Nanobody substitutions against a NIPSNAP domain-containing protein

The target was a NIPSNAP domain-containing protein from the Terrabacteria group.

Target sequence: MYVIRRVYDVKPGSARKVASLMQQQGDAYTAAGQRSKVTIYFNGGTLPGDTNRVYMQWTDATIDSPYREGVPSVPEAAPFGAQMREHVISNRIEFFEMMIPEKMQAD

Starting nanobody, numbered sequentially along its chain: QLQLVESGGGLVQAGGSMRLSCAASGTISDDEVGWHRQAPGKQRELVAKIFVGFTKYDDSVKGRFTISRDNTKNTVYLQMNSLKVEDTAVYYCAAYDPGFGEGDYWGQGTQVTVSS

Co-folded model of the target and the binder:
């Protein structure tokens, strides 16, 4: 089980707007079966930590090409992505292993 | 908007080597990216793609071509060795839906010509 996260660095003052658009983008992906349910979270500068960042996170049993055969096209996500682009400075994708019982290491 | 620019193409003798570069105007670290080619009169075909640490190659190029990336430079490379006349094509770099749901981003292509 893997955790996948896309991280968006956004212009100051835009984090909540981008997060709102990303929730709609993420819901479109999930409704089409492109990915599991997304969780959106952000720091717009009101909390300690890395400010002006918006996160989309989901899980997958495998890390395979997201463009392998059988992955659906999601044109419904495009309008939200287009609006996000005006506020996003950069973005990246990150991959993590989920801690599960099978991965417990004895000492 | 993300821009992809290919470079490194040109004329090369059969059996020779060539390295293509694809420079991105923004961050593409760990996004799925790839190289495609289109020979005259043929459909554009996948050559190689890289996702995280996983690679996939078309059977016609396995063992001869290597895709790699340098995330600090936002650049993807295609090292082409033991080139054949059949490798002659326009080579395109692609980033597959890098975070905006607007579909794939493509470069304009670079010509590779392999002479006998």

All structures and binding outcomes here were computed predictions, not measurements.

T27L/S29Y/D30Y/G99A was predicted to impair binding. In the starting nanobody, the three CDR1 residues lay lightly against target Asn91, Arg92, Ile93 and Phe95, while Gly99 in CDR3 made a backbone hydrogen bond to target Tyr8. All four replacements were larger, but the design could not be placed reliably, so the cause was unclear.

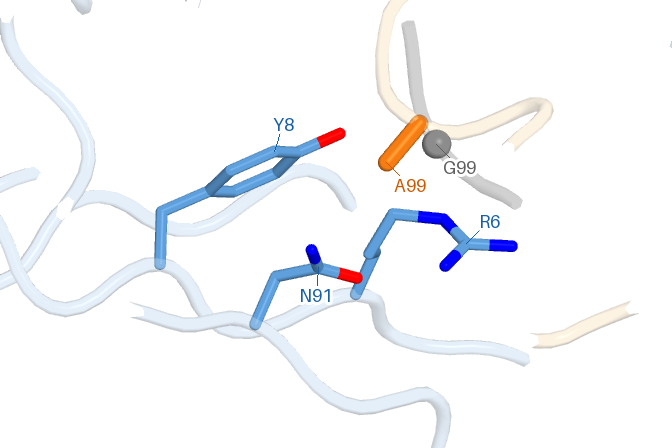
G99A near target Arg6, Tyr8 and Asn91, with the old residue in gray, the new one in orange and target residues in blue. Here and below, any dashes link polar atoms that lie close in one sampled model; the discussion ignores those that don't recur across predictions.

D97E/P98G/G99A/G101D, all in CDR3, kept predicted binding about steady, and the parent sequence was retained. In a shifted pose, Ala99 preserved the bond to target Tyr8 and rested against target Arg6, while Asp101 leaned on target Tyr29. Backbone hydrogen bonds to target Gln25, Tyr29 and Asn91 disappeared, as did binder Asp31's salt bridge to Arg6. Gains and losses may have cancelled out.

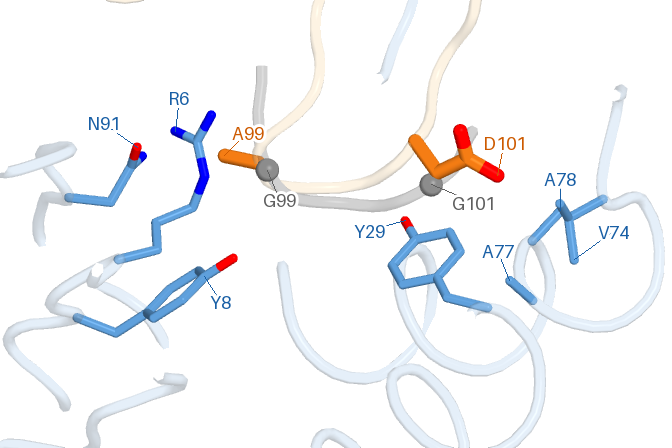
G99A/G101D with target residues including Arg6, Tyr8 and Tyr29.

The modelled complex bearing D30L/F100W was likely looser than that of the parent sequence. Binder Phe100 had nestled against target Gly81, Met84, Arg85 and Val88, with a backbone hydrogen bond to target Gln25. No dependable pose emerged, perhaps because tryptophan was too large for this site, although the change at binder Asp30 could also have contributed.

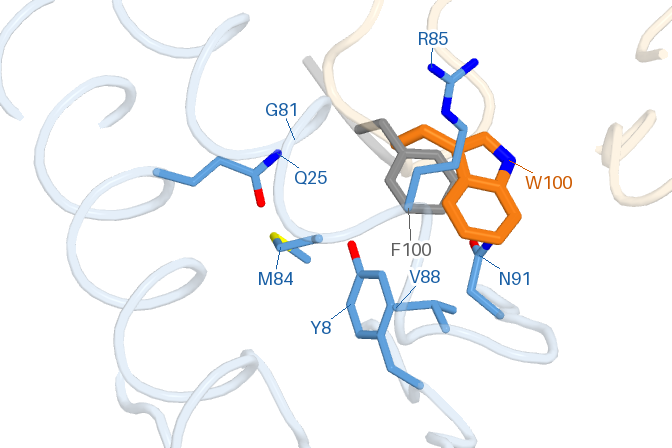
F100W among target residues including Gln25, Met84, Arg85 and Val88.

F54V/F100H behaved in the prediction as a weaker binder, with no settled position on the target. Phe54 in CDR2 had only grazed target Ile63, making the change at binder Phe100 the likelier cause. Histidine is smaller and more polar, and probably matched target Met84 and Val88 less well.

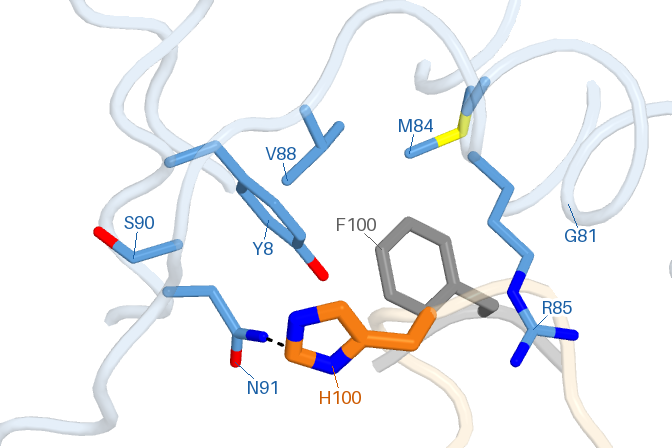
F100H with target residues including Gly81, Met84, Arg85 and Val88.

The prediction for F51L/E102F was a probable loss of binding. Phe51 in CDR2 had covered target Ile63 through Pro66 and Phe95. Glu102 in CDR3 had lain against target Gly81 and Ala82 and formed a salt bridge with target Arg85. Removing both a broad ring and a charge pair may explain why the new pose was uncertain.

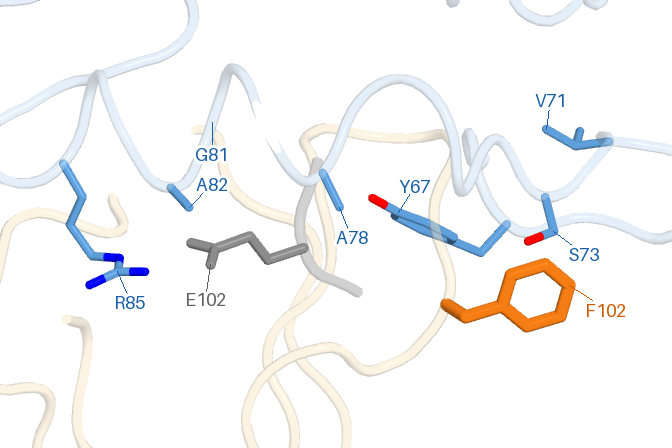
E102F laid onto the parent's pose, near target Ala78, Gly81, Ala82 and Arg85.

F51L/D97W/P98Y/E102I was expected to impair binding. It removed the same ring and salt bridge, and put bulky aromatics where binder Asp97 had met target Tyr67 and binder Pro98 had made a backbone hydrogen bond to target Asn91. Without a credible pose, crowding could not be told apart from lost contacts.

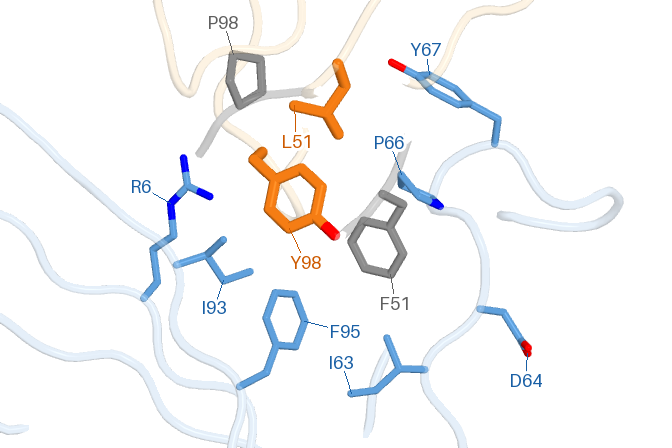
P98Y/F51L with target residues including Arg6, Pro66, Tyr67 and Phe95.

F54Y/D97N/D104S lowered predicted binding and left the nanobody's placement unresolved. Binder Phe54 had brushed target Ile63, binder Asp97 had contacted target Tyr67, and Asp104 in CDR3 had no consistent partner. The design removed two negative charges, but these modest contacts did not explain the result.

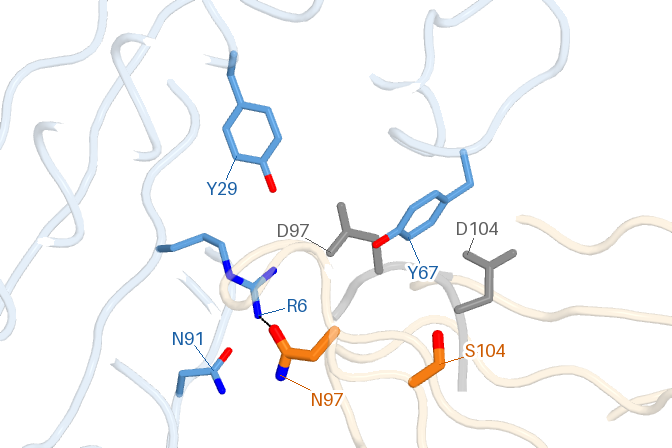
D97N/D104S with target Arg6, Tyr29, Tyr67 and Asn91.

With D97M/G101W, the computed complex was likely looser than with the parent sequence, and its geometry was uncertain. Besides altering the contact with target Tyr67, the design replaced binder Gly101, whose backbone had bonded to target Tyr29. Aspartate had been tolerated at 101, so tryptophan's bulk was a more plausible problem than the loss of glycine itself.

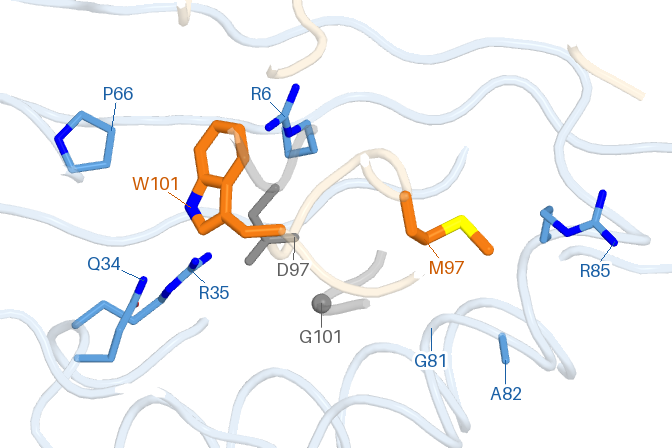
G101W/D97M with target residues including Arg6, Pro66 and Arg85.

D31G/E32D/D97S was modelled as a poorer binder, without a trustworthy pose. In CDR1, Asp31 had paired with target Arg6 and Glu32 had hydrogen-bonded to target Ser65, while Asp97 in CDR3 had met target Tyr67. Shortening all three side chains may have withdrawn contacts without supplying others.

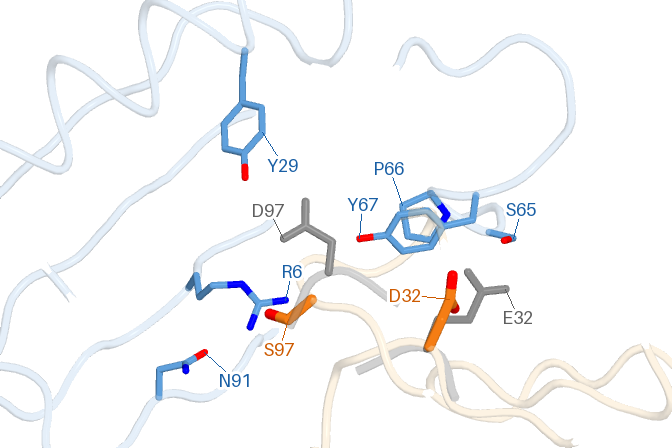
D97S/E32D laid onto the parent's pose, near target Arg6, Ser65 and Tyr67.

For Y96I/F100E/E102K/Y105D, the prediction was probably weaker binding, and no clear arrangement emerged. Binder Tyr96 and Tyr105 had only skimmed target Tyr67 and Arg85, respectively. The other substitutions looked more disruptive, since Glu100 put a charge in place of a ring on a largely nonpolar patch, and Lys102 reversed the charge that had paired with Arg85.

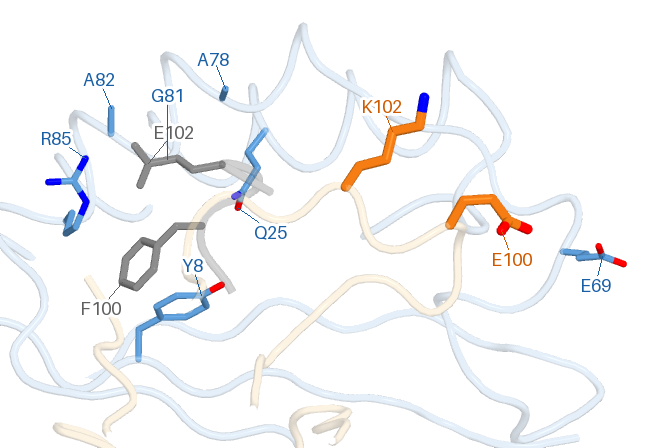
F100E/E102K laid onto the parent's pose, near target Gln25, Gly81, Ala82 and Arg85.

D30N/D31F was predicted to improve binding greatly, and this design became the parent sequence. Where binder Asp30 had made only glancing contacts, Asn30 hydrogen-bonded to the backbone of target Asn91 and lay against target Arg92. An amide can donate a hydrogen bond where a carboxylate cannot, which may have suited this strand. Binder Phe31 had no steady contact, so the old salt bridge to target Arg6 was dispensable here.

The pose also moved. Binder Glu32 switched its hydrogen bond from target Ser65 to Tyr67, binder Lys49 reached Tyr67 too, and binder Phe54 met target Asp64, while binder Phe51 left target Ile63 and Asp64. The gain may have reflected this wider rearrangement, and neither substitution could be credited alone.

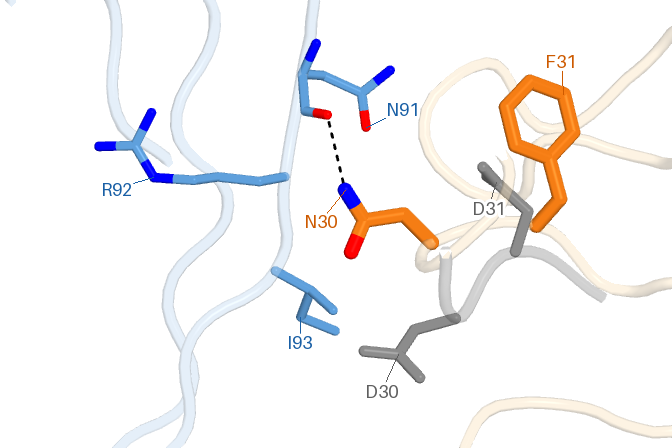
D30N/D31F beside target Asn91, Arg92 and Ile93, with the old binder laid onto the new pose.

D97E/P98G/G99E/E102P sharply lowered predicted binding relative to the new parent sequence. In that parent, binder Asp97 bonded to target Asn91, the binder's Gly99 backbone to target Tyr8 and Gln25, and binder Glu102 held target Arg85 through both a salt bridge and a backbone hydrogen bond. The design had no reliable pose, possibly because removing one proline and adding another reshaped CDR3 while eliminating that salt bridge.

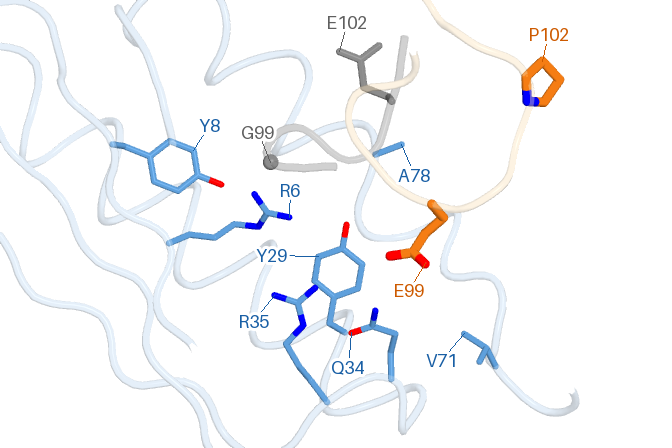
G99E/E102P laid onto the parent's pose, near target Arg6, Tyr8, Tyr29 and Ala78.

The predicted complex bearing G99E/E102Y was likely far looser than that of the parent sequence, and its contacts could not be established. Glutamate may have been too large where binder Gly99 approached target Tyr8 and Gln25, although alanine had fitted earlier. Binder Tyr102 also lacked the charge to pair with target Arg85.

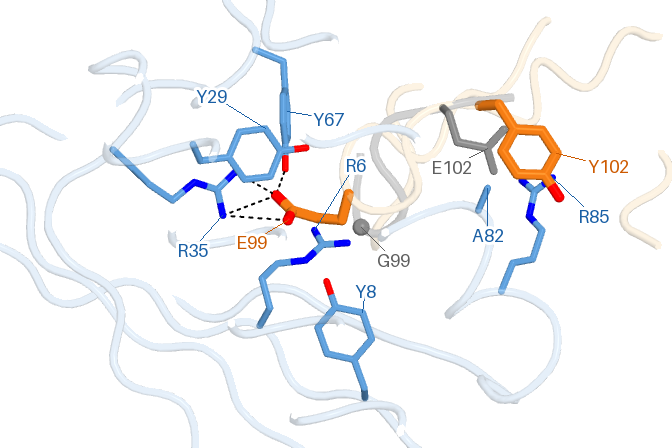
G99E/E102Y with target residues including Tyr8, Tyr29, Ala82 and Arg85.

S29I/E102D/G103K/D104A behaved as an improved binder in the prediction, and all four substitutions were carried forward. The shorter Asp102 kept the salt bridge to target Arg85 and the contacts with target Ala78 and Ala82. Binder Lys103 lay along Arg85, which glycine had scarcely reached, and the added contact may have offset the closeness of two positive charges. Binder positions 29 and 104 had no steady target contact before or after, though indirect effects remained possible.

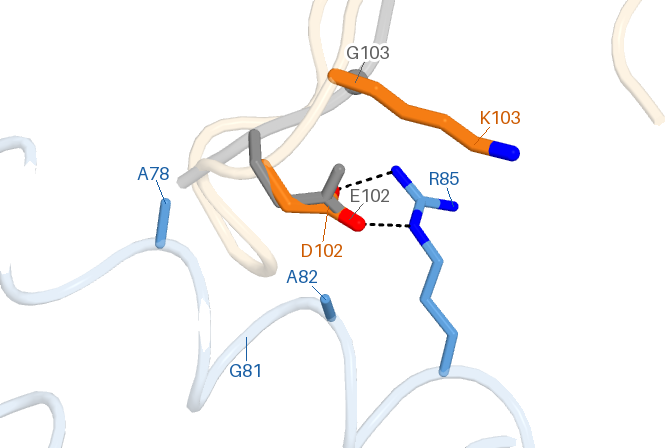
E102D/G103K beside target Ala78, Gly81, Ala82 and Arg85.

The computed outcome for P98G/G101D/D102P was probably much weaker binding, with no convincing pose. Binder Pro98 and Gly101 had made only faint contacts around target Tyr29, and the same replacements had been tolerated in the starting background. That cast suspicion on Pro102, which removed the acid facing target Arg85 and constrained the backbone, but it was not tested alone.

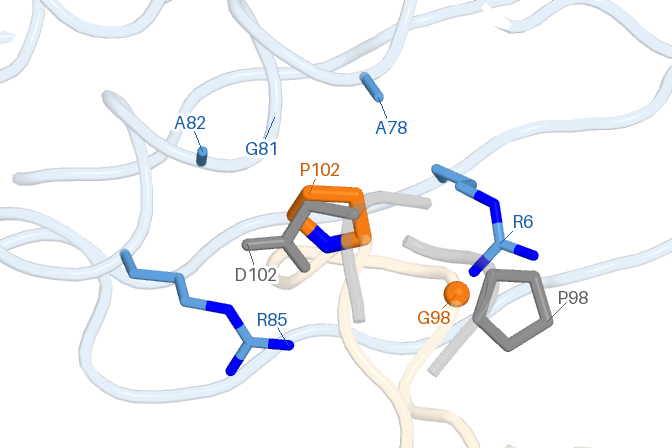
D102P/P98G laid onto the parent's pose, near target Arg6, Ala78, Ala82 and Arg85.

E32H/I50V/V52L was predicted to improve binding, and the design became the parent sequence. His32 kept the hydrogen bond to target Tyr67 and added contact with target Pro66. In CDR2, Val50 gained a backbone hydrogen bond to Tyr67, and the longer Leu52 settled against target Phe95, which valine had only grazed. Binder Phe51 also came against Pro66 and Tyr67, bonding to the latter through the backbone. Together, the substitutions probably gave a closer fit around this target loop.

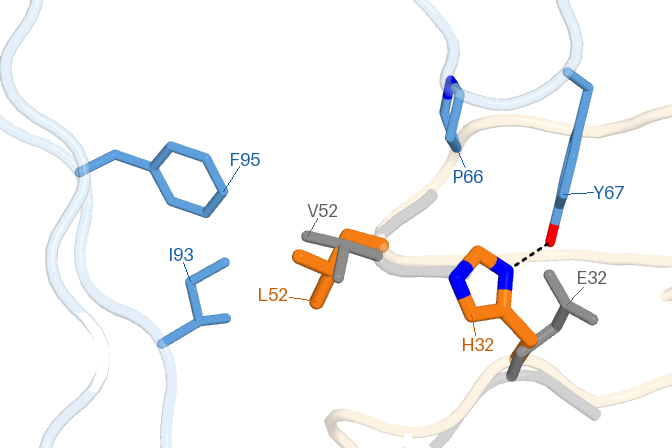
E32H/V52L with target Pro66, Tyr67, Ile93 and Phe95.

K56M/F100E greatly lowered predicted binding, leaving no well-defined complex. Lys56 in CDR2 had rested on target Tyr67, and binder Phe100 had still occupied the patch formed by target Gly81, Met84, Arg85 and Val88. Glutamate probably could not replace the ring's nonpolar contacts, even with Arg85 nearby, though Met56 may have shared responsibility.

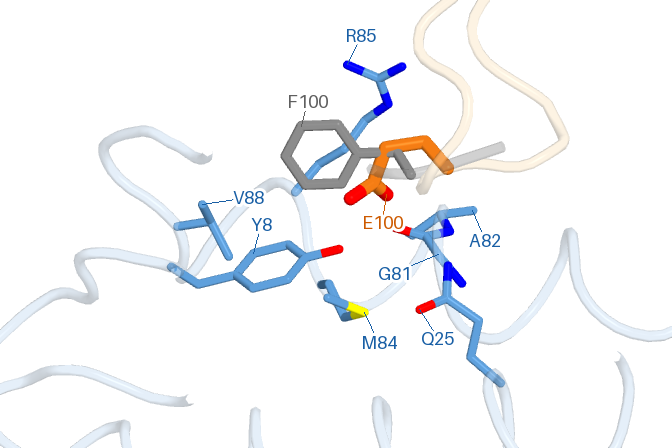
F100E laid onto the parent's pose, near target Gln25, Met84, Arg85 and Val88.

The best design carried S29I/D30N/D31F/E32H/I50V/V52L/E102D/G103K/D104A. It was predicted to bind far better than the starting nanobody, with a confidently modelled interface.

Final sequence: QLQLVESGGGLVQAGGSMRLSCAASGTIINFHVGWHRQAPGKQRELVAKVFLGFTKYDDSVKGRFTISRDNTKNTVYLQMNSLKVEDTAVYYCAAYDPGFGDKAYWGQGTQVTVSS

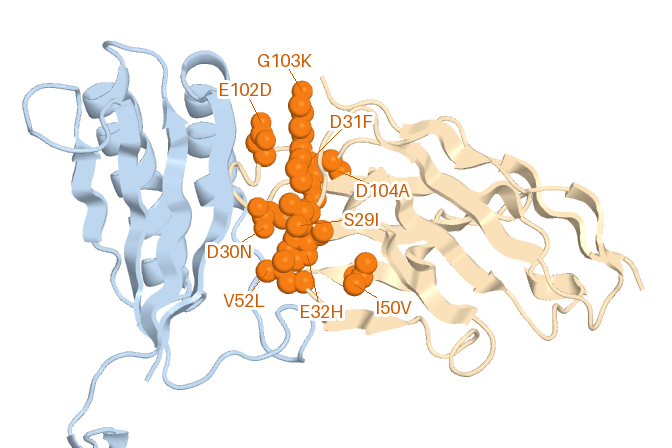
The whole final complex, with the target in pale blue, the binder in pale orange and side chains that differ from the start as orange spheres.

The predictions favored a CDR3 with phenylalanine at 100, against target Gly81, Met84, Arg85 and Val88, and an acid at 102, paired with Arg85. A small residue at binder position 99 suited the backbone's approach to target Tyr8 and Gln25. Binder Asp97 added a hydrogen bond to target Asn91, and binder Lys103 and Tyr105 further engaged Arg85.

Around the target loop from Ile63 to Tyr67, the predictions favored rings and hydrogen bonds. Binder His32, Lys49, Phe51, Lys56 and the Val50 backbone gathered around Tyr67, and binder Phe54 covered the rest. Nearby, they favored nonpolar Leu52 against target Phe95, and the uncharged pair Asn30/Phe31 in CDR1, with Asn30 finally resting on target Ile93.

The predictions disfavored every design with tryptophan, histidine or glutamate at binder position 100, no acid at 102, glutamate at 99, tryptophan at 101 or leucine at 51. Because substitutions always came in groups, these preferences were inferred from combinations and were best supported at positions 100 and 102.